# Fitting a helical minibinder to a DUF305 protein

A lone cysteine sat in the binding site, among valines, isoleucines and methionines. This largely helical, hydrophobic surface belonged to the target, a DUF305 domain-containing protein from the Brucella/Ochrobactrum group. Every structure and binding outcome here was computed, and nothing was measured.

Target sequence: MAVILAVLLPAVDVKSPSRLRQLVSNVMSVCNIGIESFGDEAAYLSAMNNSMEQMMYDMVVPPTGDLDRDFVQMMTPHHQGAINMAQIYLRFGGNEQLKRIAQEVIIDQLQEMNVMRLAIGDEPLSPALAPTQAGNY

Starting minibinder, 63 residues: DDLSPEERALRLAEYFVELGRRIANEGDDDDDEDDEEKKIRKKRIVYALGQIAMALLAYALMS

Folding the sequences together gives this model.
């Protein structure tokens, strides 16, 4: 039976970056064990699971002491994860409205990542996609 | 008072990970299992436990 509940585990610092990344890995490994049971959907679910893992892994970042930088550091991998998932839907999906939504997600979120980097004074991910003279705050 | 909602969620995620691993490994120690339906049901349970853990982890990271 459940000999040790998670609530009874030692008071390990579960918020340390290395512990959180290990937990992301461990969660995804458990998800992967059962994916094959879903037959035709398994390839799609596996790809989505891998994107979620990468996104969560990259979102484990320590604060920098600068609220604006911390926002961009958290939102960048979140946006990249959404882009990856939309690309996966375009590979597997068949619904035309959802395909159009996925394409818009890719376009909009790429632009938002570039604007966020410019807003904090960093290099854009692609200068060709960066808006000229975007607002500064 | 020493557990924020985020910390509770992380500990629950660890619990569901451990439970999923234990369930996944039970068939390896049981040599009378030949029922394909039972194997599929076990894998579906493990997948669901992983999804619950993932949701808890996502909640804790976004909080």
């Amino acid at each position: 039976m459940a000999v040790i509940l998670a609530v009874l585990l030692p008071a390990v610092d579960v918020k340390s970056p290395s512990r959180l990344r290990q937990l992301v890995s461990n969660v995804m490994s458990v998800c992967n064990i059962g994916i094959e049971s879903f037959g035709d959907e398994a390839a799609y679910l596996s790809a989505m699971n891998n994107s979620m893992e990468q996104m969560m892994y990259d979102m484990v970042v320590p604060p920098t002491g600068d609220l604006d930088r911390d926002f961009v550091q958290m939102m960048t991998p979140h946006h990249q994860g959404a882009i990856n998932m939309a690309q996966i839907y375009l590979r597997f999906g068949g619904n035309e409205q959802l395909k159009r939504i996925a394409q818009e997600v890719i376009i909009d979120q790429l632009q938002e990542m570039n604007v966020m980097r410019l807003a904090i004074g960093d290099e854009p991910l692609s200068p060709a996609l960066a808006p000229t003279q975007a607002g500064n705050y | 008072d020493d557990l924020s909602p985020e910390e509770r969620a992380l500990r629950l995620a660890e619990y569901f990970v451990e439970l999923g691993r234990r369930i996944a490994n039970e068939g390896d120690d049981d040599d009378d299992e030949d029922d394909e339906e039972k194997k599929i049901r076990k894998k579906r349970i493990v997948y669901a436990l992983g999804q619950i853990a993932m949701a808890l982890l996502a909640y804790a990271l976004m909080s």

The binder met the target with two helices. On the first, Leu10 lay against target Val14 and Leu20, Val17 covered target Val27 and Val30, and Arg21 hydrogen-bonded to target Asn26. On the second, Tyr47 rested on the target's Cys31 and Phe38, while Met54, Leu57, Leu61 and Met62 reached its methionines. Each candidate was made from, and compared with, the best design so far, called the template.

## p.Glu7Ile and p.Leu10Tyr

The changes p.Glu7Ile and p.Leu10Tyr, both in the first helix, were predicted to impair binding. Binder position 7 exchanged a glancing contact with target Lys15 for one with Val14, while Tyr10 met target Val14 and Leu20 as leucine had. Losing an acid near a lysine may have mattered, or the ring may have fitted less well, but the contacts did not settle it.

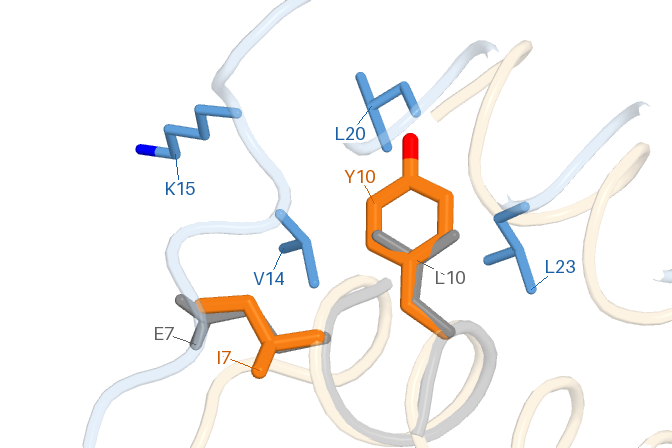
The p.Leu10Tyr and p.Glu7Ile changes, with old side chains gray, new ones orange, and target Val14, Lys15, Leu20 and Leu23 blue. These views use one predicted model apiece and draw its polar contacts as dashes; the text goes by what most predictions agree on, which may be fewer bonds.

## p.Arg21Glu and p.Arg44Asn

Replacing an arginine on each helix, through p.Arg21Glu and p.Arg44Asn, was predicted to impair binding severely. Binder Glu21 lay against target Val30, without arginine's hydrogen bond to Asn26. Binder Arg44 had bonded to the backbone of target Ser37 and leaned on Phe38; asparagine still bonded to Ser37 but lost the ring. Both replacements probably lacked arginine's reach.

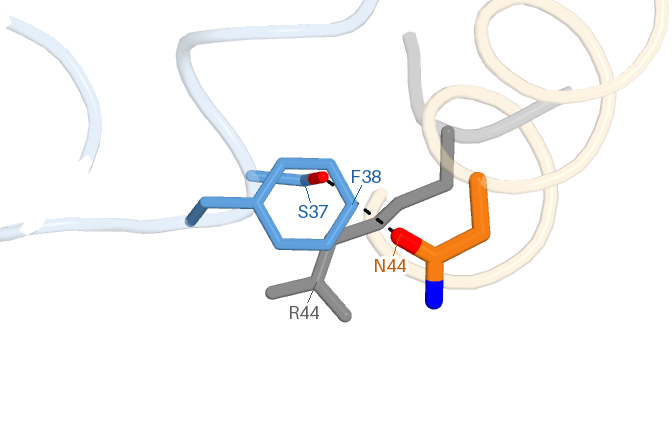
The p.Arg44Asn change beside target Ser37 and Phe38.

## p.Ile40Thr and p.Arg44Trp

The candidate carrying p.Ile40Thr and p.Arg44Trp was predicted to impair binding greatly. In the template's second helix, Ile40 grazed target Ser37 and Arg44 engaged both Ser37 and Phe38. The altered binder could not be placed reliably, so any poor fit of the rigid tryptophan remained conjecture.

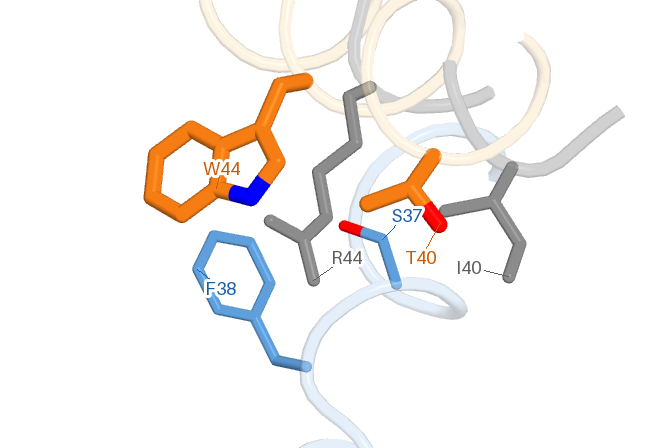
The p.Arg44Trp and p.Ile40Thr changes near target Ser37 and Phe38.

## p.Glu7Asp and p.Arg44Glu

Together, p.Glu7Asp and p.Arg44Glu were predicted to impair binding. Binder Asp7 gained a salt bridge to target Lys15, but Glu44 only brushed target Ser37 and left Phe38. A carboxylate cannot donate arginine's hydrogen bond, and the losses here seemed to outweigh the new ion pair.

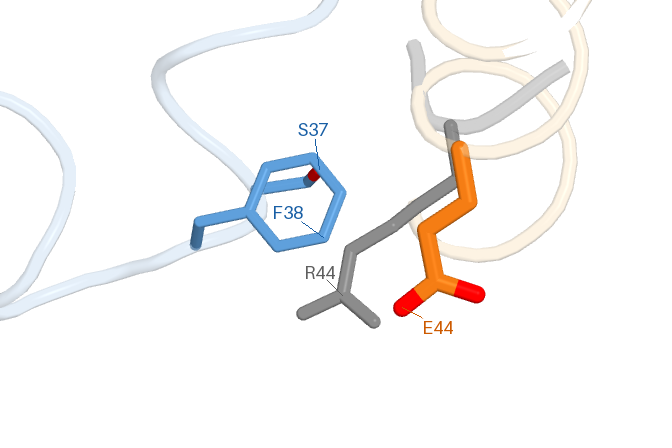
The p.Arg44Glu change with target Ser37 and Phe38.

## p.Leu12Asn and p.Arg44Gly

A large impairment of binding was predicted for p.Leu12Asn with p.Arg44Gly. Binder position 12 made no lasting target contact in either form. Gly44 retained just a faint touch on target Ser37, and binder Leu10 came away from target Val14. Glycine and asparagine are both poor helix formers, so the binder's own fold may also have suffered.

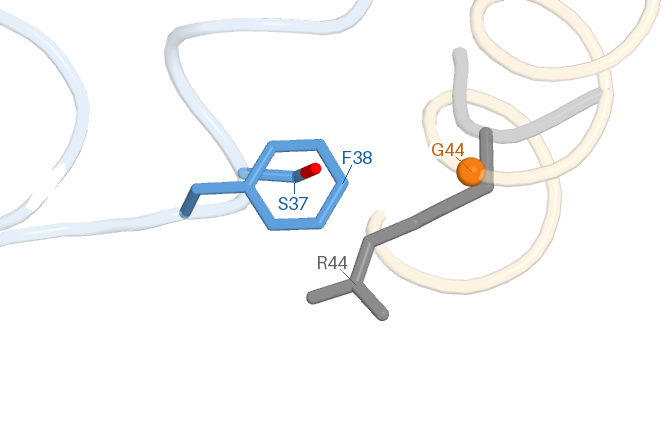
The p.Arg44Gly change next to target Ser37 and Phe38.

## p.Arg21Ser and p.Gly50Glu

Combining p.Arg21Ser with p.Gly50Glu was predicted to impair binding sharply, and no dependable complex emerged. In the template, binder Gly50 lightly touched target Val27, Val30 and Cys31, an unpromising place for a charged side chain. Serine was probably also too short to replace Arg21 against target Asn26.

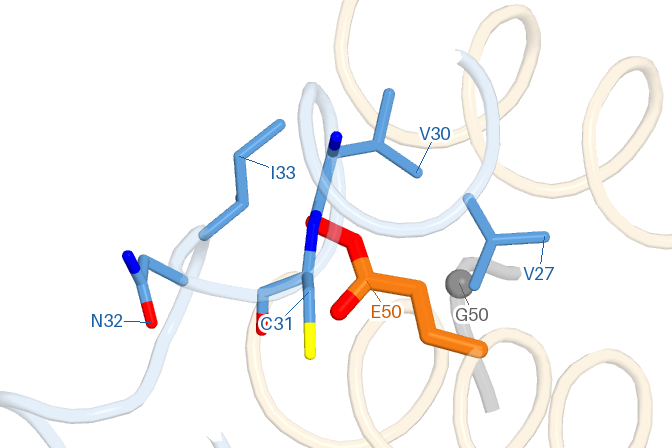
The p.Gly50Glu change facing target Val27, Val30, Cys31 and Ile33.

## p.Glu14Asp and p.Lys43Glu

The pair p.Glu14Asp and p.Lys43Glu was predicted to impair binding. Shortening binder residue 14 loosened its contact with target Leu23, while reversing the charge at 43 removed a salt bridge to target Glu36 and plausibly introduced repulsion. Binder Tyr47 also lost target Cys31. New contacts from binder Leu10 to target Leu23 and binder Arg11 to target Leu9 apparently did not compensate.

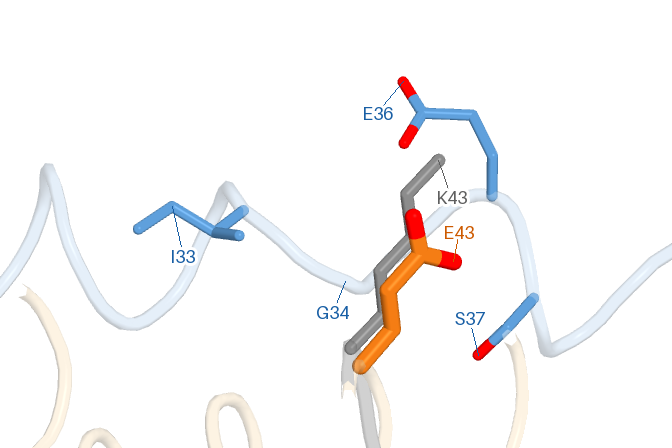
The p.Lys43Glu change beside target Ile33, Gly34, Glu36 and Ser37.

## p.Arg44Leu and p.Met54Phe

The second-helix changes p.Arg44Leu and p.Met54Phe were predicted to impair binding heavily. Binder Met54 had nestled among target Met28, Met52 and Met56, where a stiff ring might fit badly, and leucine could not reproduce Arg44's bond to target Ser37. Without a trustworthy placement of this candidate, neither explanation could be checked.

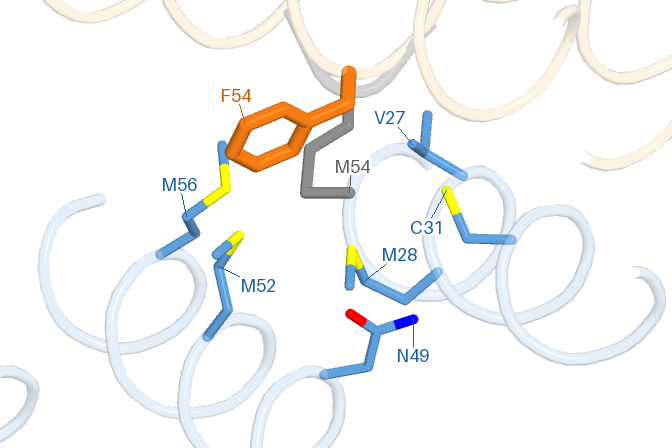
The p.Met54Phe change among target Val27, Met28, Met52 and Met56.

## p.Arg21Lys and p.Met62Tyr

Introducing p.Arg21Lys and p.Met62Tyr was predicted to impair binding. Near the binder's C-terminus, Tyr62 kept target Met59, added Met74 and hydrogen-bonded to the Met56 backbone. Binder Glu7 gained a salt bridge to target Arg19, and binder Leu61 moved from target Met56 to Leu20. However, binder Lys21 left target Asn26 for Val30, suggesting that positive charge alone could not replace arginine's hydrogen bonding.

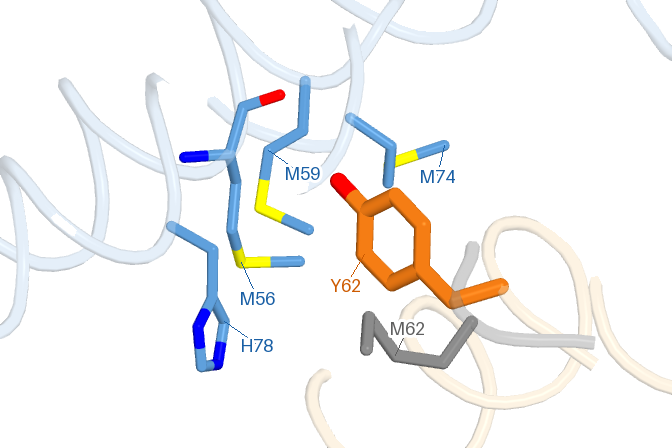
The p.Met62Tyr change with target Met56, Met59, Met74 and His78.

## p.Val46His and p.Gly50Trp

With p.Val46His and p.Gly50Trp, binding was predicted to be severely impaired, and the binder's position became uncertain. Binder Val46 had made a hydrophobic contact with target Ile33, for which polar histidine was probably less suited. Tryptophan at 50 may have demanded room that the nearby target helix did not offer.

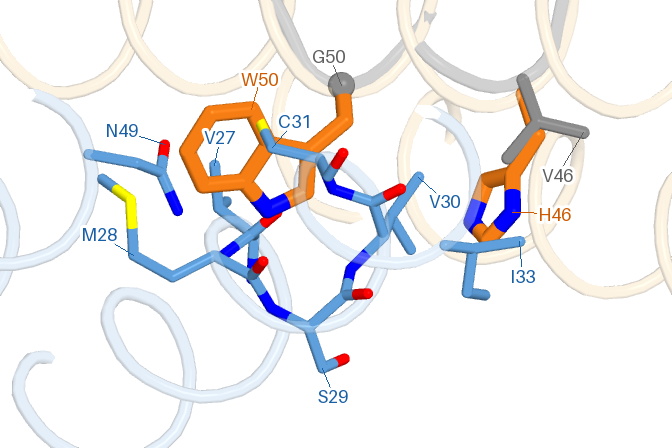
The p.Gly50Trp and p.Val46His changes laid onto the template's pose, with target Val27, Val30, Cys31 and Ile33.

## p.Glu7Met and p.Lys43Glu

Pairing p.Glu7Met with p.Lys43Glu was predicted to impair binding. Binder Met7 settled on target Val14, where glutamate had only skimmed Lys15. Binder Glu43 rested on target Gly34 but again forfeited the salt bridge to Glu36. The repeated result, with a different companion change, strengthened the case against an acid here.

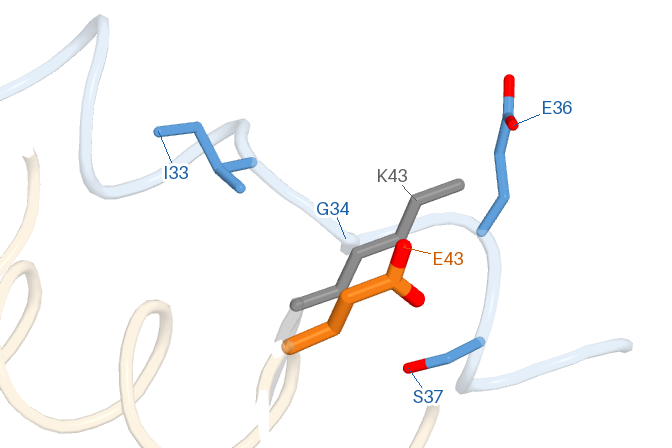
The p.Lys43Glu change near target Ile33, Gly34, Glu36 and Ser37.

## p.Arg22Tyr and p.Lys43Leu

The changes p.Arg22Tyr and p.Lys43Leu were predicted to leave binding essentially unchanged, so the starting design remained the template. Binder position 22 lost marginal contacts with target Ala2 and Val3. Binder Leu43 gave up the salt bridge but spread over target Ile33, Gly34, Glu36 and Ser37, suggesting that packing could stand in for the ion pair.

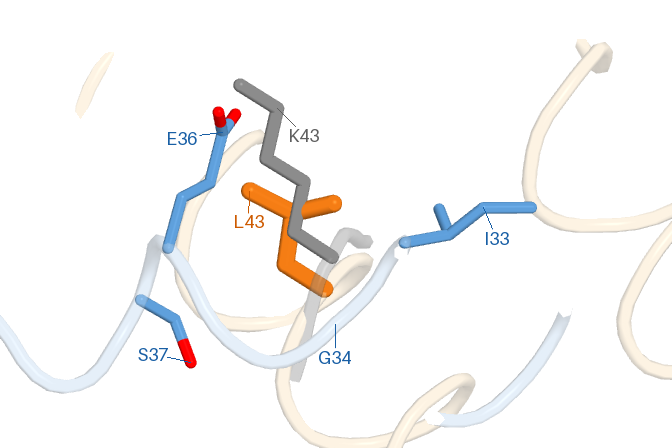
The p.Lys43Leu change against target Ile33, Gly34, Glu36 and Ser37.

## p.Leu61Phe and p.Met62Ala

At the end of the second helix, p.Leu61Phe and p.Met62Ala were predicted to impair binding. Binder Phe61 kept leucine's contact with target Met56 and added Val24, Met59 and Val60, while binder Leu10 picked up target Leu23. Binder Ala62, however, lost the hold that methionine had on target Met59. Either that loss outweighed the gains, or the ring touched more of the surface without fitting it well.

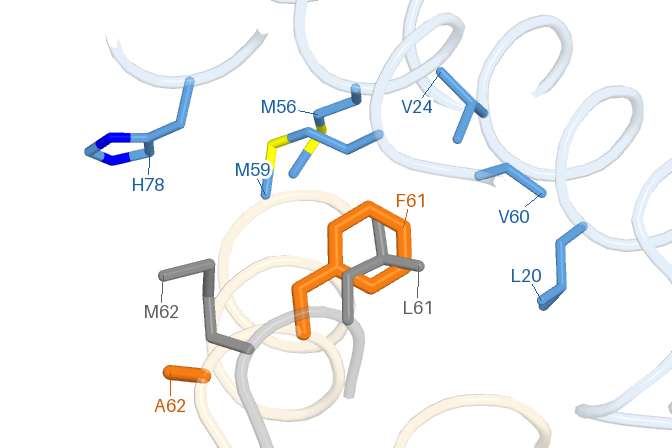
The p.Leu61Phe and p.Met62Ala changes with target Val24, Met56, Met59 and Val60.

## p.Leu10Ile and p.Ile40Lys

Together, p.Leu10Ile and p.Ile40Lys were predicted to improve binding, and both entered the template. Their contacts explained little: binder Ile10 still met target Val14 and Leu20, and Lys40, like isoleucine, grazed target Ser37. Binder Arg11 gained packing on target Val14, though it also approached the like charge of Arg19. Lysine may simply have suited the interface's edge better.

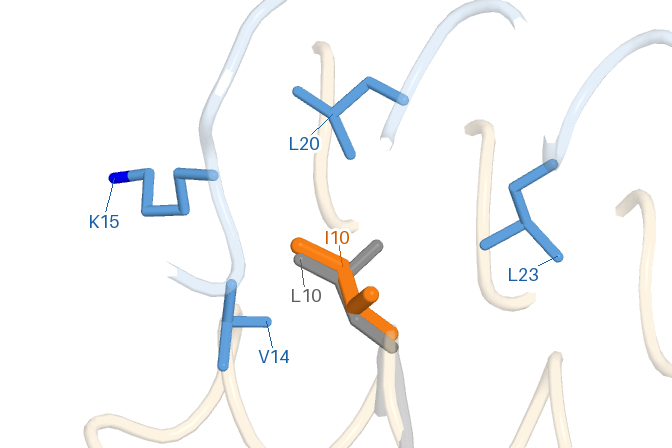
The p.Leu10Ile change beside target Val14, Lys15, Leu20 and Leu23.

## p.Ala13Phe and p.Arg21Thr

The first-helix changes p.Ala13Phe and p.Arg21Thr were predicted to impair binding greatly, leaving no reliable model of the complex. Binder Ala13 had just reached target Leu23, where a phenyl ring might have been crowded, and threonine was probably too short to keep Arg21's bond to target Asn26.

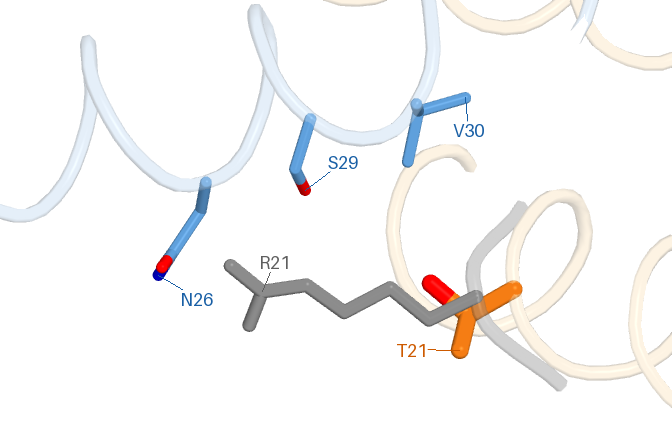
The p.Arg21Thr change near target Asn26, Ser29 and Val30.

## p.Lys43Tyr and p.Met54Ala

Combining p.Lys43Tyr with p.Met54Ala was predicted to improve binding, and this candidate became the template. Binder Tyr43 traded the salt bridge to target Glu36 for packing across Ile33, Gly34 and Ser37. Binder Ala54 only skimmed the patch that methionine had occupied, but binder Gln51 gained a hydrogen bond to target Asn49, perhaps because the helix could settle differently. Binder Arg11 lost target Val14, and binder Tyr47 lost target Gly34. Binder Arg44 also gave up its bond to target Ser37, hinting that its packing on Phe38 mattered more. Neither change could be credited alone.

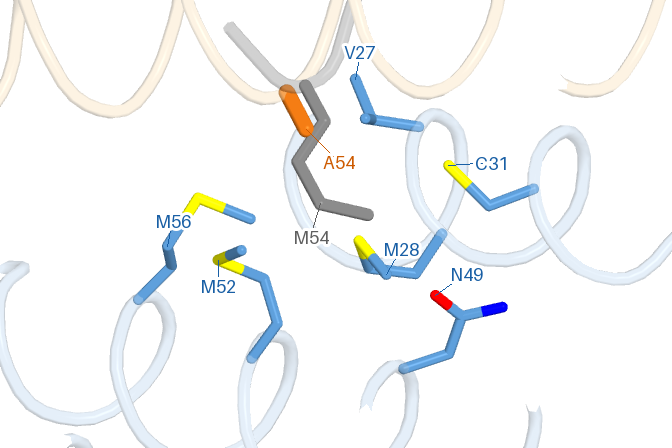
The p.Met54Ala change among target Val27, Met28, Asn49, Met52 and Met56.

## p.Glu6Gln and p.Ala53Val

The pair p.Glu6Gln and p.Ala53Val was predicted to impair binding. Neutralizing binder Glu6 removed its salt bridge to target Lys15, while binder Val53 met target Val27 as alanine had. The extra bulk may have nudged the helices: binder Ile10, Ala13 and Phe16 gained packing, but Val17, Arg21 and Tyr43 lost contacts with target Val30, Ser29 and Ser37, respectively.

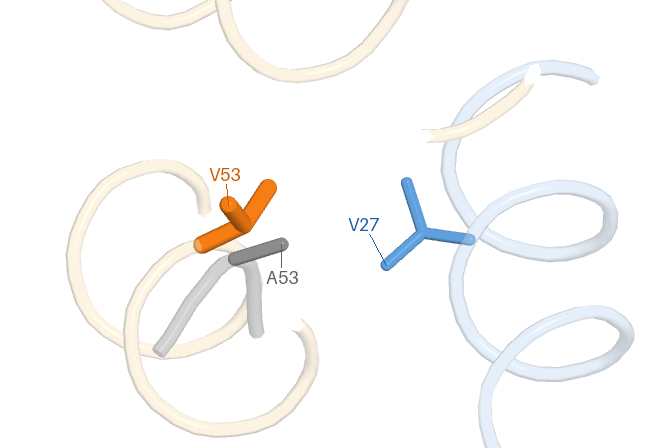
The p.Ala53Val change against target Val27.

## p.Gln51Met and p.Ala58Met

Adding two methionines, through p.Gln51Met and p.Ala58Met, was predicted to improve binding, and both were kept. Binder Met51 stayed on target Cys31 but surrendered the hydrogen bond to Asn49. Where binder Ala58 had only brushed target Met56, methionine extended across Met55, Met56, Met59 and His78. Binder Arg11 also regained target Val14. Filling the methionine-rich patch with a flexible, nonpolar chain seemed the likeliest benefit, although the changes were not tried separately.

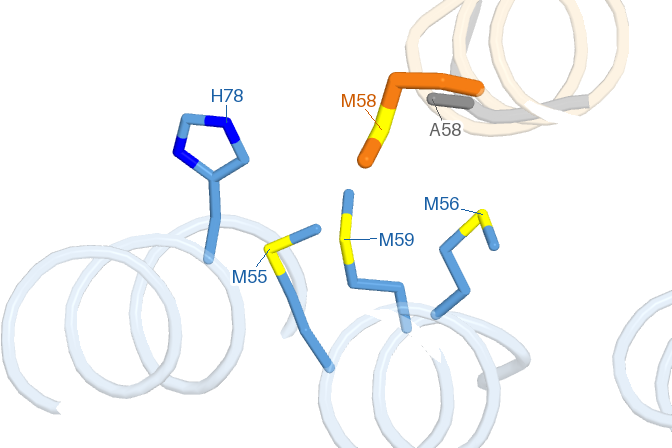
The p.Ala58Met change with target Met55, Met56, Met59 and His78.

## The final design and what the target favored

That last candidate was the best overall, carrying p.Leu10Ile, p.Ile40Lys, p.Lys43Tyr, p.Gln51Met, p.Met54Ala and p.Ala58Met. Together these were predicted to improve binding greatly over the starting design, with a confidently modelled interface.

Final sequence: DDLSPEERAIRLAEYFVELGRRIANEGDDDDDEDDEEKKKRKYRIVYALGMIAAALLMYALMS

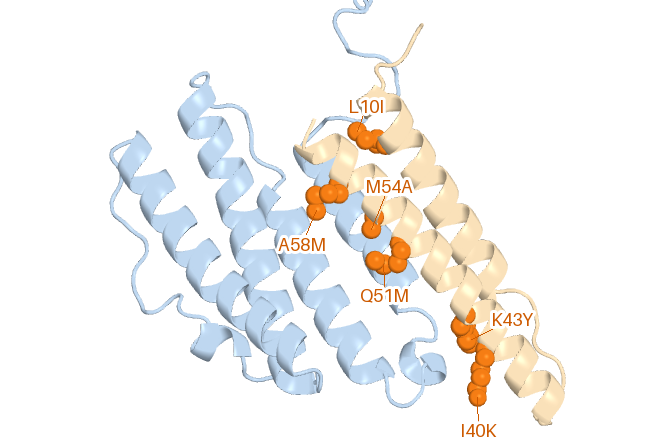
The whole final complex, with the target pale blue, the binder pale orange, and side chains that differ from the start as orange spheres.

The predictions favored a continuous hydrophobic face on the binder: aliphatic residues at 10, 17, 46 and 57, Tyr47 and Met51 over target Cys31, and Met58, Leu61 and Met62 against the target's methionines. Between these, they favored small residues at 50, 53 and 54, facing target Val27. At the edges they preferred arginine at binder position 21, bonding to target Asn26 and Ser29, and at 44, lying on target Phe38, with tyrosine at 43 covering the target's Ile33 and Gly34.

The predictions disfavored every candidate that replaced either arginine, put an acid at 43, or added bulk at 50, 53 or 54. Because changes always came in pairs, each of these preferences remained an inference.